Biochemist: The target is a putative sterol carrier protein from Flammeovirgaceae: MENVTVEEIMKSYQVRFLKDKAEGKTLCIQFDISGEGGKAFTLQIQNGTLETIEGLEGNADCVMSATAENYIQLETGVLNPVTAMFTGKVKASNMLKVTEFTSLFRGFVSVKNEGLI

The starting nanobody is: QVQLQESGGGLVQAGGSLRLSCAASGNTSGIYVMGWYRQAPGKEREFVASIDRYGEIDYADSVKGRFTISRDNAKNTVYLQMNSLKPEDTAVYYCAVVKLLGRSLYAIALYWGQGTQVTVSS

The two are predicted to dock like this:
Amino acid sequence: MENVTVEEIMKSYQVRFLKDKAEGKTLCIQFDISGEGGKAFTLQIQNGTLETIEGLEGNADCVMSATAENYIQLETGVLNPVTAMFTGKVKASNMLKVTEFTSLFRGFVSVKNEGLI
Amino acid sequence: QVQLQESGGGLVQAGGSLRLSCAASGNTSGIYVMGWYRQAPGKEREFVASIDRYGEIDYADSVKGRFTISRDNAKNTVYLQMNSLKPEDTAVYYCAVVKLLGRSLYAIALYWGQGTQVTVSS
Repeated sequence: MENVTVEEIMKSYQVRFLKDKAEGKTLCIQFDISGEGGKAFTLQIQNGTLETIEGLEGNADCVMSATAENYIQLETGVLNPVTAMFTGKVKASNMLKVTEFTSLFRGFVSVKNEGLI
Repeated sequence: QVQLQESGGGLVQAGGSLRLSCAASGNTSGIYVMGWYRQAPGKEREFVASIDRYGEIDYADSVKGRFTISRDNAKNTVYLQMNSLKPEDTAVYYCAVVKLLGRSLYAIALYWGQGTQVTVSS
């Protein structure tokens, strides 16, 4: 997957969002993506809706931290999530919330291969 | 429910070698990655090396070329061969294991050993 950017991944979450699984759920995940091409953003899930907010906003249930390179590699399937967390290439403040978060979204590669993004 | 038993630490002169071992016992099904962290006095615990169930290996940059991780699957044991040791390698070395709790790579349990001291004198 060539030339994927953090911006492209951030925007993809709206297409990847599984609204029916998010009914009645509230979840705030902050992404602190550092280095060249990085950016900070927040995904707020509330009552089956998803809002993307620039910056680290609100009271996060979990903060995800990585360099842009590692985050892109994670989202494009190059970097295994377990290895990423074990080696410290991707950090999360609450793994239970990461697990909940991932259950509410389709994978980036899947939706890209279907031409939806 | 995974018990980790570390061995092989000690005092060694700079330029010397040590081999650490970590044996996992108990409910070891679902072990996905085994590896090593270390913590020097006054510093945060840092990643050293790991090997996953498929044989994929990762090293911290500070130890590449000097340390070698390996495993014996029959014994559920991981080894860390540490060569060309420097005083900066002085730390408590912790074995760590990630076990999968289900089909998701995000549903995991992390287990730590009690640590073994490595001291490298100049």

Structural biologist: Every structure and outcome here is a computed prediction, untested by experiment.

Biochemist: The first round makes D52→T in the binder's CDR2, where the aspartate grazes target T83. Is binding up, down or flat?

Structural biologist: Flat, as predicted. Threonine grazes T83 too, and the starting design remains our reference, the best so far.

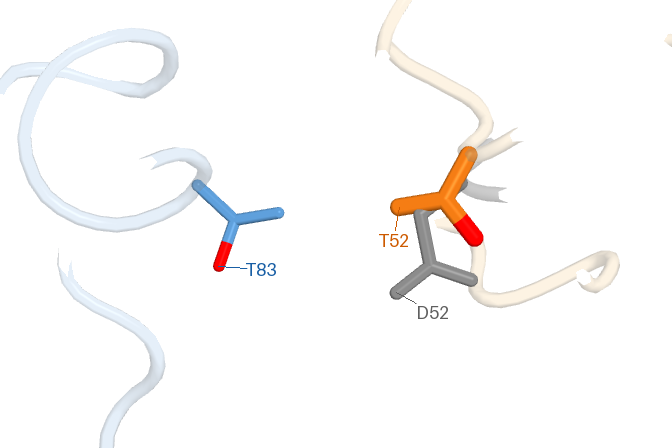
D52→T beside target T83, with the old side chain gray, the new one orange and target residues blue. The close-ups each come from a single predicted structure, whose polar contacts are dashed; a bond that most other predictions lack is treated as absent in the text.

Biochemist: In CDR3, L100 just brushes target V82. Would L100→Q hold the target more firmly?

Structural biologist: No, less firmly, and the prediction gives no dependable pose. Even this marginal spot may prefer a nonpolar side chain.

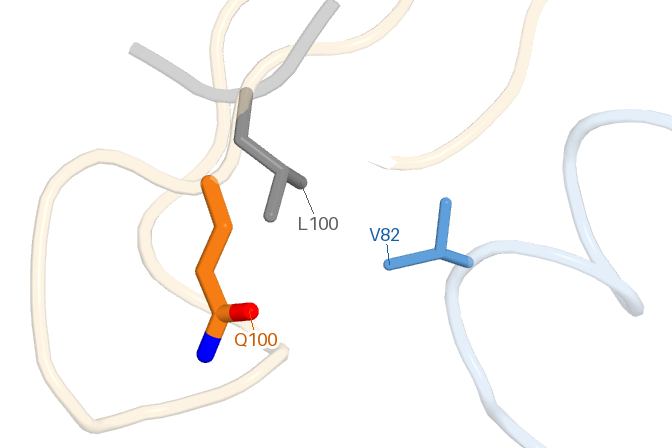
L100→Q near target V82.

Biochemist: Binder D58 rests on target T87 and forms a salt bridge with K89. In CDR3, L105 covers target P81 and V82, and L110 grazes target F86. Is D58→E + L105→E + L110→H worse than the reference?

Structural biologist: Yes, predicted worse, with its placement uncertain. Making two leucines polar could cost hydrophobic contact, but I can't separate the edits.

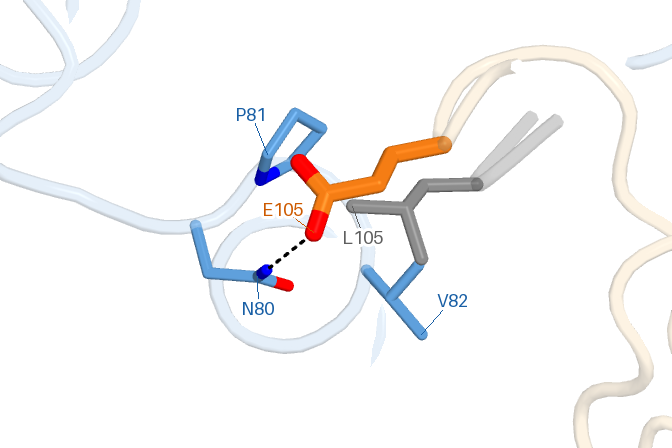
L105→E beside target N80, P81 and V82.

Biochemist: Would L105→N alone, replacing that leucine over target P81 and V82, compromise the hold?

Structural biologist: Yes, that's expected, and no reliable pose emerges. A polar amide is probably a poor partner for proline and valine.

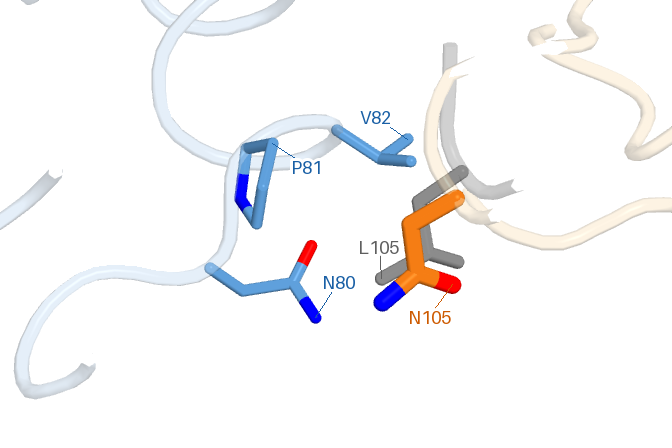
L105→N beside target N80, P81 and V82.

Biochemist: L100→K puts a charge where leucine brushes target V82. Up, down or flat?

Structural biologist: Predicted binding is down, again without a settled pose. Lysine and glutamine both lose here, suggesting that a polar tip is unwelcome.

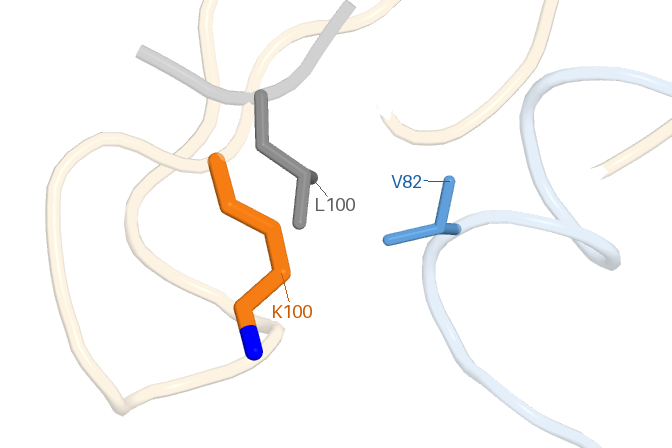
L100→K near target V82.

Biochemist: A96, at the base of CDR3, sits against target F86. Would A96→D grip more firmly?

Structural biologist: No, less firmly in the model, which can't place it with confidence. Burying a carboxylate against a phenyl ring would likely strip away its water without offering a partner.

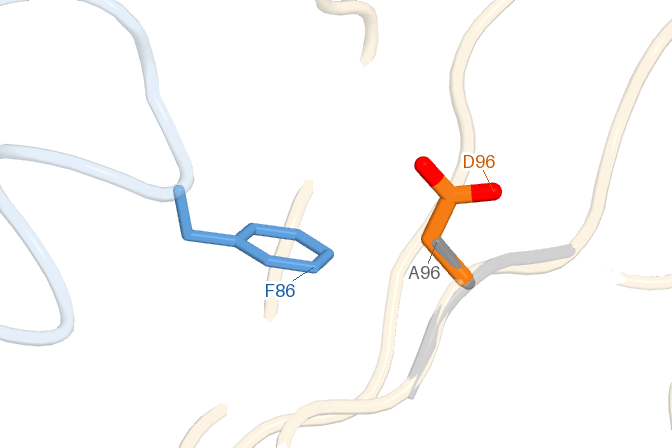
A96→D near target F86, laid onto the reference pose.

Biochemist: V33 in CDR1 and S50 in CDR2 both press on target F86, which binder L110 grazes. Is V33→A + S50→R + L110→A worse?

Structural biologist: Yes, computed to be far worse, with no trustworthy pose. The alanines may thin the lining around F86 while arginine crowds it, though their individual shares are unknown.

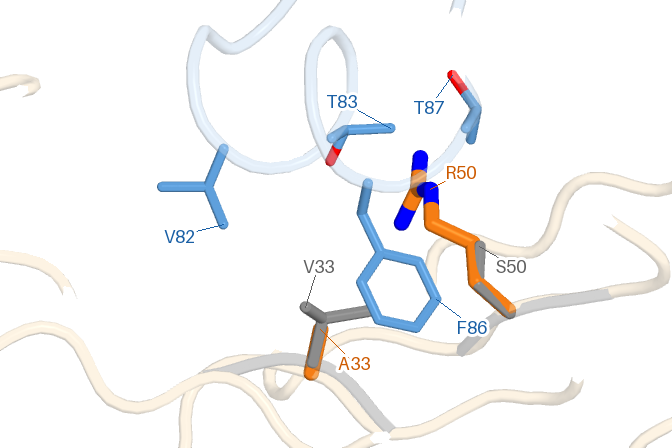
S50→R and V33→A near target V82, T83, F86 and T87, laid onto the reference pose.

Biochemist: Binder G35 skims target F86, and binder V98 meets target V82 and F86. Y106 in CDR3 lies against target P81, M85, V98 and T102, with a backbone hydrogen bond to T99. Would G35→K + V98→P + Y106→F compromise the hold?

Structural biologist: Yes, severely, by prediction, and the pose is unresolved. Lysine might crowd F86, proline might distort CDR3, or the tyrosine hydroxyl might matter.

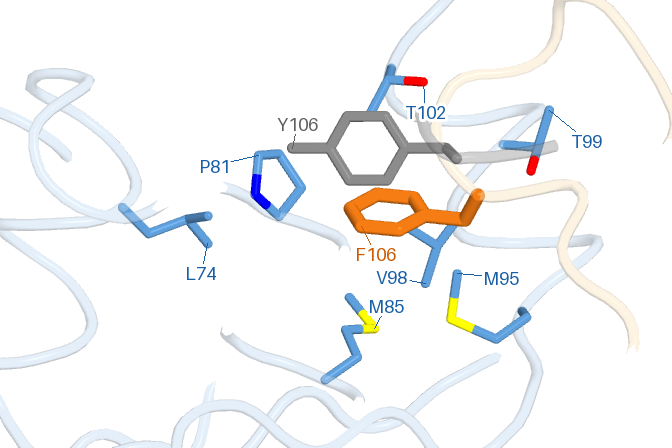
Y106→F near target P81, M85, V98, T99 and T102, laid onto the reference pose.

Biochemist: V98→A shortens the binder valine touching target V82 and F86. Which way does binding go?

Structural biologist: Up, in the prediction, so this becomes the reference. A98 keeps F86 and gives up V82, which binder I108 now meets. Framework Y37 stops packing against F86. The smaller residue may let CDR3 settle differently against the target.

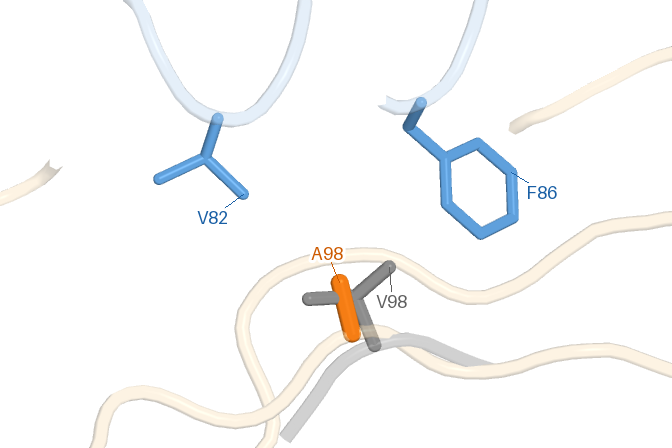
Binder V98→A beside target V82 and F86.

Biochemist: With A98 carried forward, would L105→P, at the leucine covering target P81 and V82, hold more firmly?

Structural biologist: No, the modelled hold is about the same, so leucine stays. Proline touches only P81. Since asparagine loses here, nonpolar character may count for more than reach.

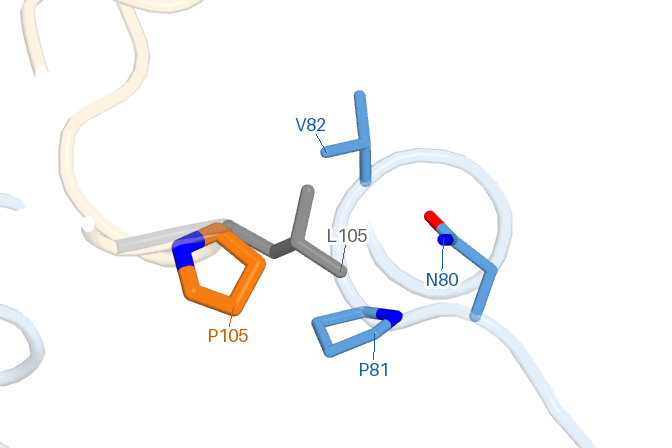
L105→P beside target N80, P81 and V82.

Biochemist: Binder S50 and A96 flank target F86, while Y106 now contacts target P81, V98 and T102 and bonds to T99. Is S50→R + A96→Y + Y106→D worse than the reference?

Structural biologist: Yes, predicted far worse, with no credible placement. Two bulky residues could overfill the space for F86 while an aromatic contact disappears elsewhere.

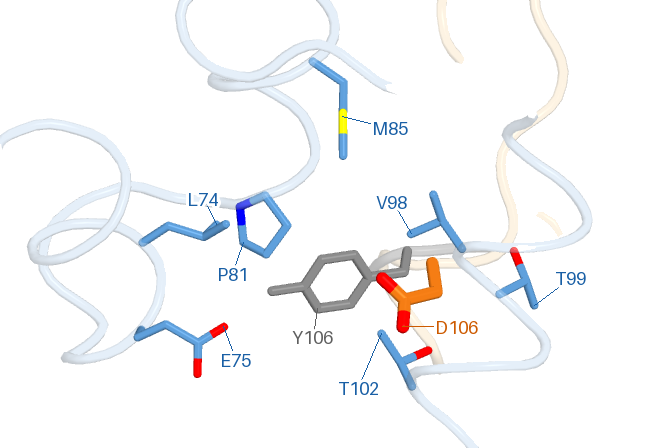
Y106→D near target P81, V98, T99 and T102, laid onto the reference pose.

Biochemist: Would Y106→D by itself, taking that ring off target P81, V98 and T102, weaken the hold?

Structural biologist: Yes, it's expected to. Aspartate keeps the backbone hydrogen bond and leans on target T99, but loses the ring's contacts. The backbone bond apparently can't compensate.

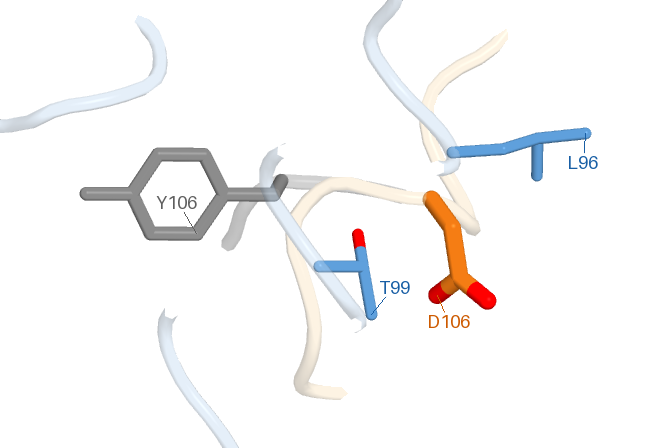
Y106→D near target L96 and T99, with the old binder laid onto the new pose.

Biochemist: Binder V33 touches target F86, D52 grazes target T83, and D58 engages target T87 and K89. Is V33→T + D52→W + D58→N up, down or flat?

Structural biologist: Far down in the prediction, with no clear pose. Polarity beside F86, tryptophan's bulk and removing the charge opposite K89 are all plausible causes.

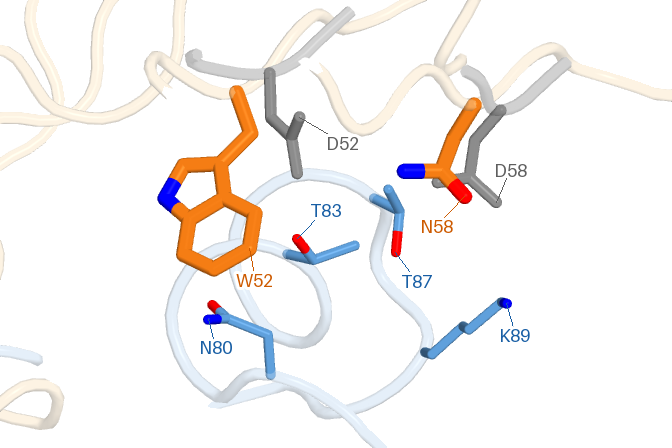
D58→N and D52→W near target N80, T83, T87 and K89.

Biochemist: Binder D52 and A107 lightly touch target T83 and T99 respectively, and Y106 spans target P81, V98 and T102. Would D52→T + Y106→L + A107→H hold more firmly?

Structural biologist: No, less firmly, as modelled. T52 still grazes T83, H107 finds no lasting contact, and L106 keeps only T102, losing the backbone bond to T99 too. D52→T is neutral alone, so I suspect the lost tyrosine, without excluding the histidine.

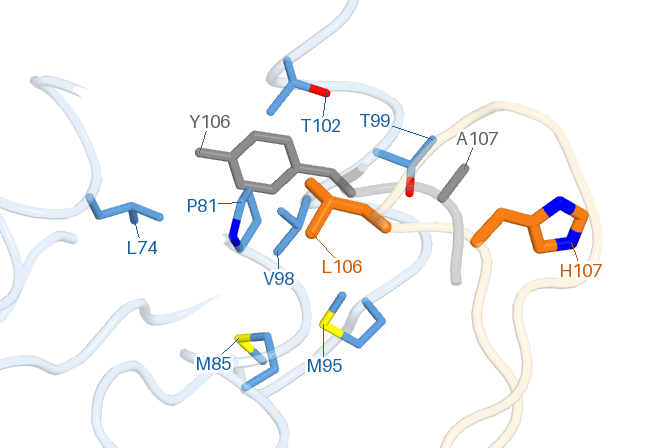
Y106→L and A107→H near target P81, V98, T99 and T102.

Biochemist: I108 in CDR3 lies against target V82 and M95. Is I108→F worse?

Structural biologist: No, it's predicted better, and F108 joins A98 in the reference. Phenylalanine keeps those contacts and reaches target M85. Flexible methionines pack well around aromatic rings, which probably helps it fill this patch.

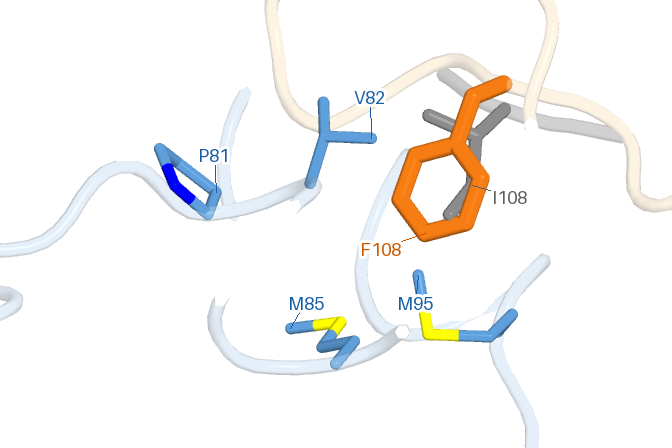
I108→F among target P81, V82, M85 and M95.

Biochemist: Would F108→V, replacing the ring against target V82, M85 and M95, compromise the hold?

Structural biologist: Yes, the computed hold weakens, so phenylalanine stays. Valine reaches only V82, and binder Y106 also loses a contact with M85. Being hydrophobic seems insufficient here without size.

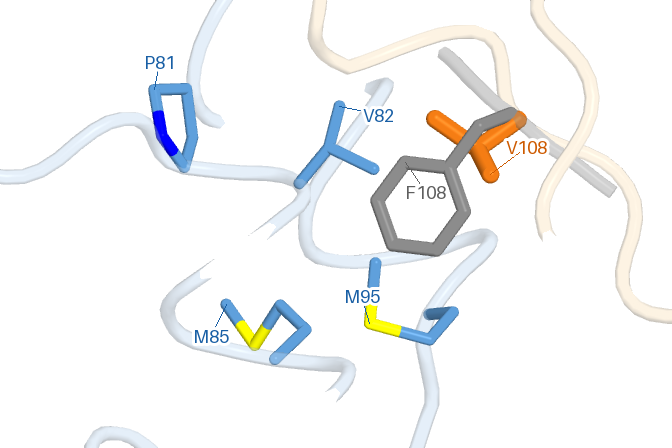
F108→V among target P81, V82, M85 and M95.

Biochemist: In CDR3, S104 has no consistent contact, L105 covers target P81 and V82, and A107 skims target T99. Up, down or flat for S104→N + L105→P + A107→D?

Structural biologist: Predicted binding is up, and all three enter the reference. N104 hydrogen-bonds to target T102, P105 keeps P81, and D107 still only skims T99. Binder L100 now settles against V82. The new hydrogen bond is a plausible contributor, since proline alone was neutral earlier, but this round doesn't isolate it.

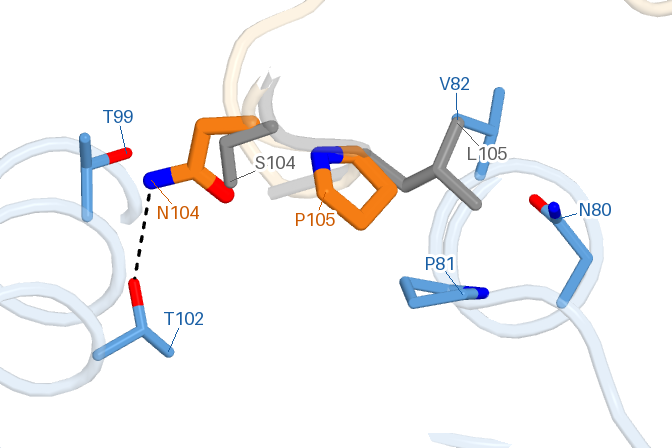
L105→P and S104→N near target N80, P81, V82, T99 and T102.

Biochemist: S29 in CDR1 makes no stable contact with the target. Would S29→F hold more firmly?

Structural biologist: No, about as firmly in the prediction, so serine stays. Binder D107 gains packing with target T99 and binder L100 loses it with V82, but the phenylalanine finds no partner. It probably sits too far away.

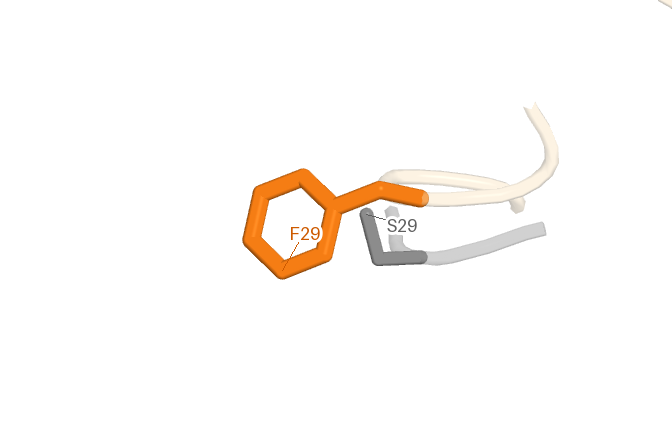
S29→F, with no target residue close enough to be drawn.

Biochemist: Which design is best overall?

Structural biologist: The one carrying V98→A + S104→N + L105→P + A107→D + I108→F, all in CDR3. It's predicted to bind far better than the start, though confidence in its interface is only moderate.

Its sequence is: QVQLQESGGGLVQAGGSLRLSCAASGNTSGIYVMGWYRQAPGKEREFVASIDRYGEIDYADSVKGRFTISRDNAKNTVYLQMNSLKPEDTAVYYCAVAKLLGRNPYDFALYWGQGTQVTVSS

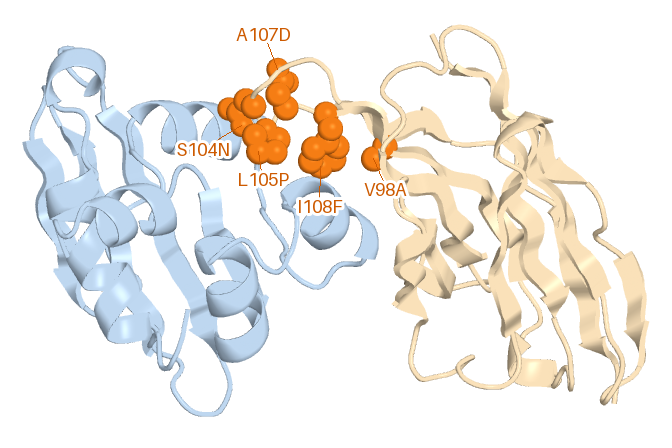
The whole final complex, with the target pale blue, the binder pale orange and side chains that differ from the start as orange spheres.

Biochemist: What does this target want from a binder?

Structural biologist: The predictions favor a snug, mostly nonpolar pocket for target F86, lined by binder V33, F47, S50, A96, A98 and L110, with alanine preferred to valine at 98. Polar contacts surround it: binder Y37 bonds to the F86 backbone, Y32 bonds to target N80, and D58 pairs with target K89.

They also favor aromatic rings in CDR3, with Y106 across target P81, M85, V98 and T102, and F108 against target V82, M85 and M95. Nearby, the binder does well with leucine at 100, leucine or proline at 105, and possibly a hydrogen-bonding residue at 104.

They disfavor polar replacements at binder positions 100 and 105, a negative charge at 96, and smaller side chains in place of the rings at 106 and 108. The largest predicted losses all come from combinations that include added bulk, charge or polarity around target F86.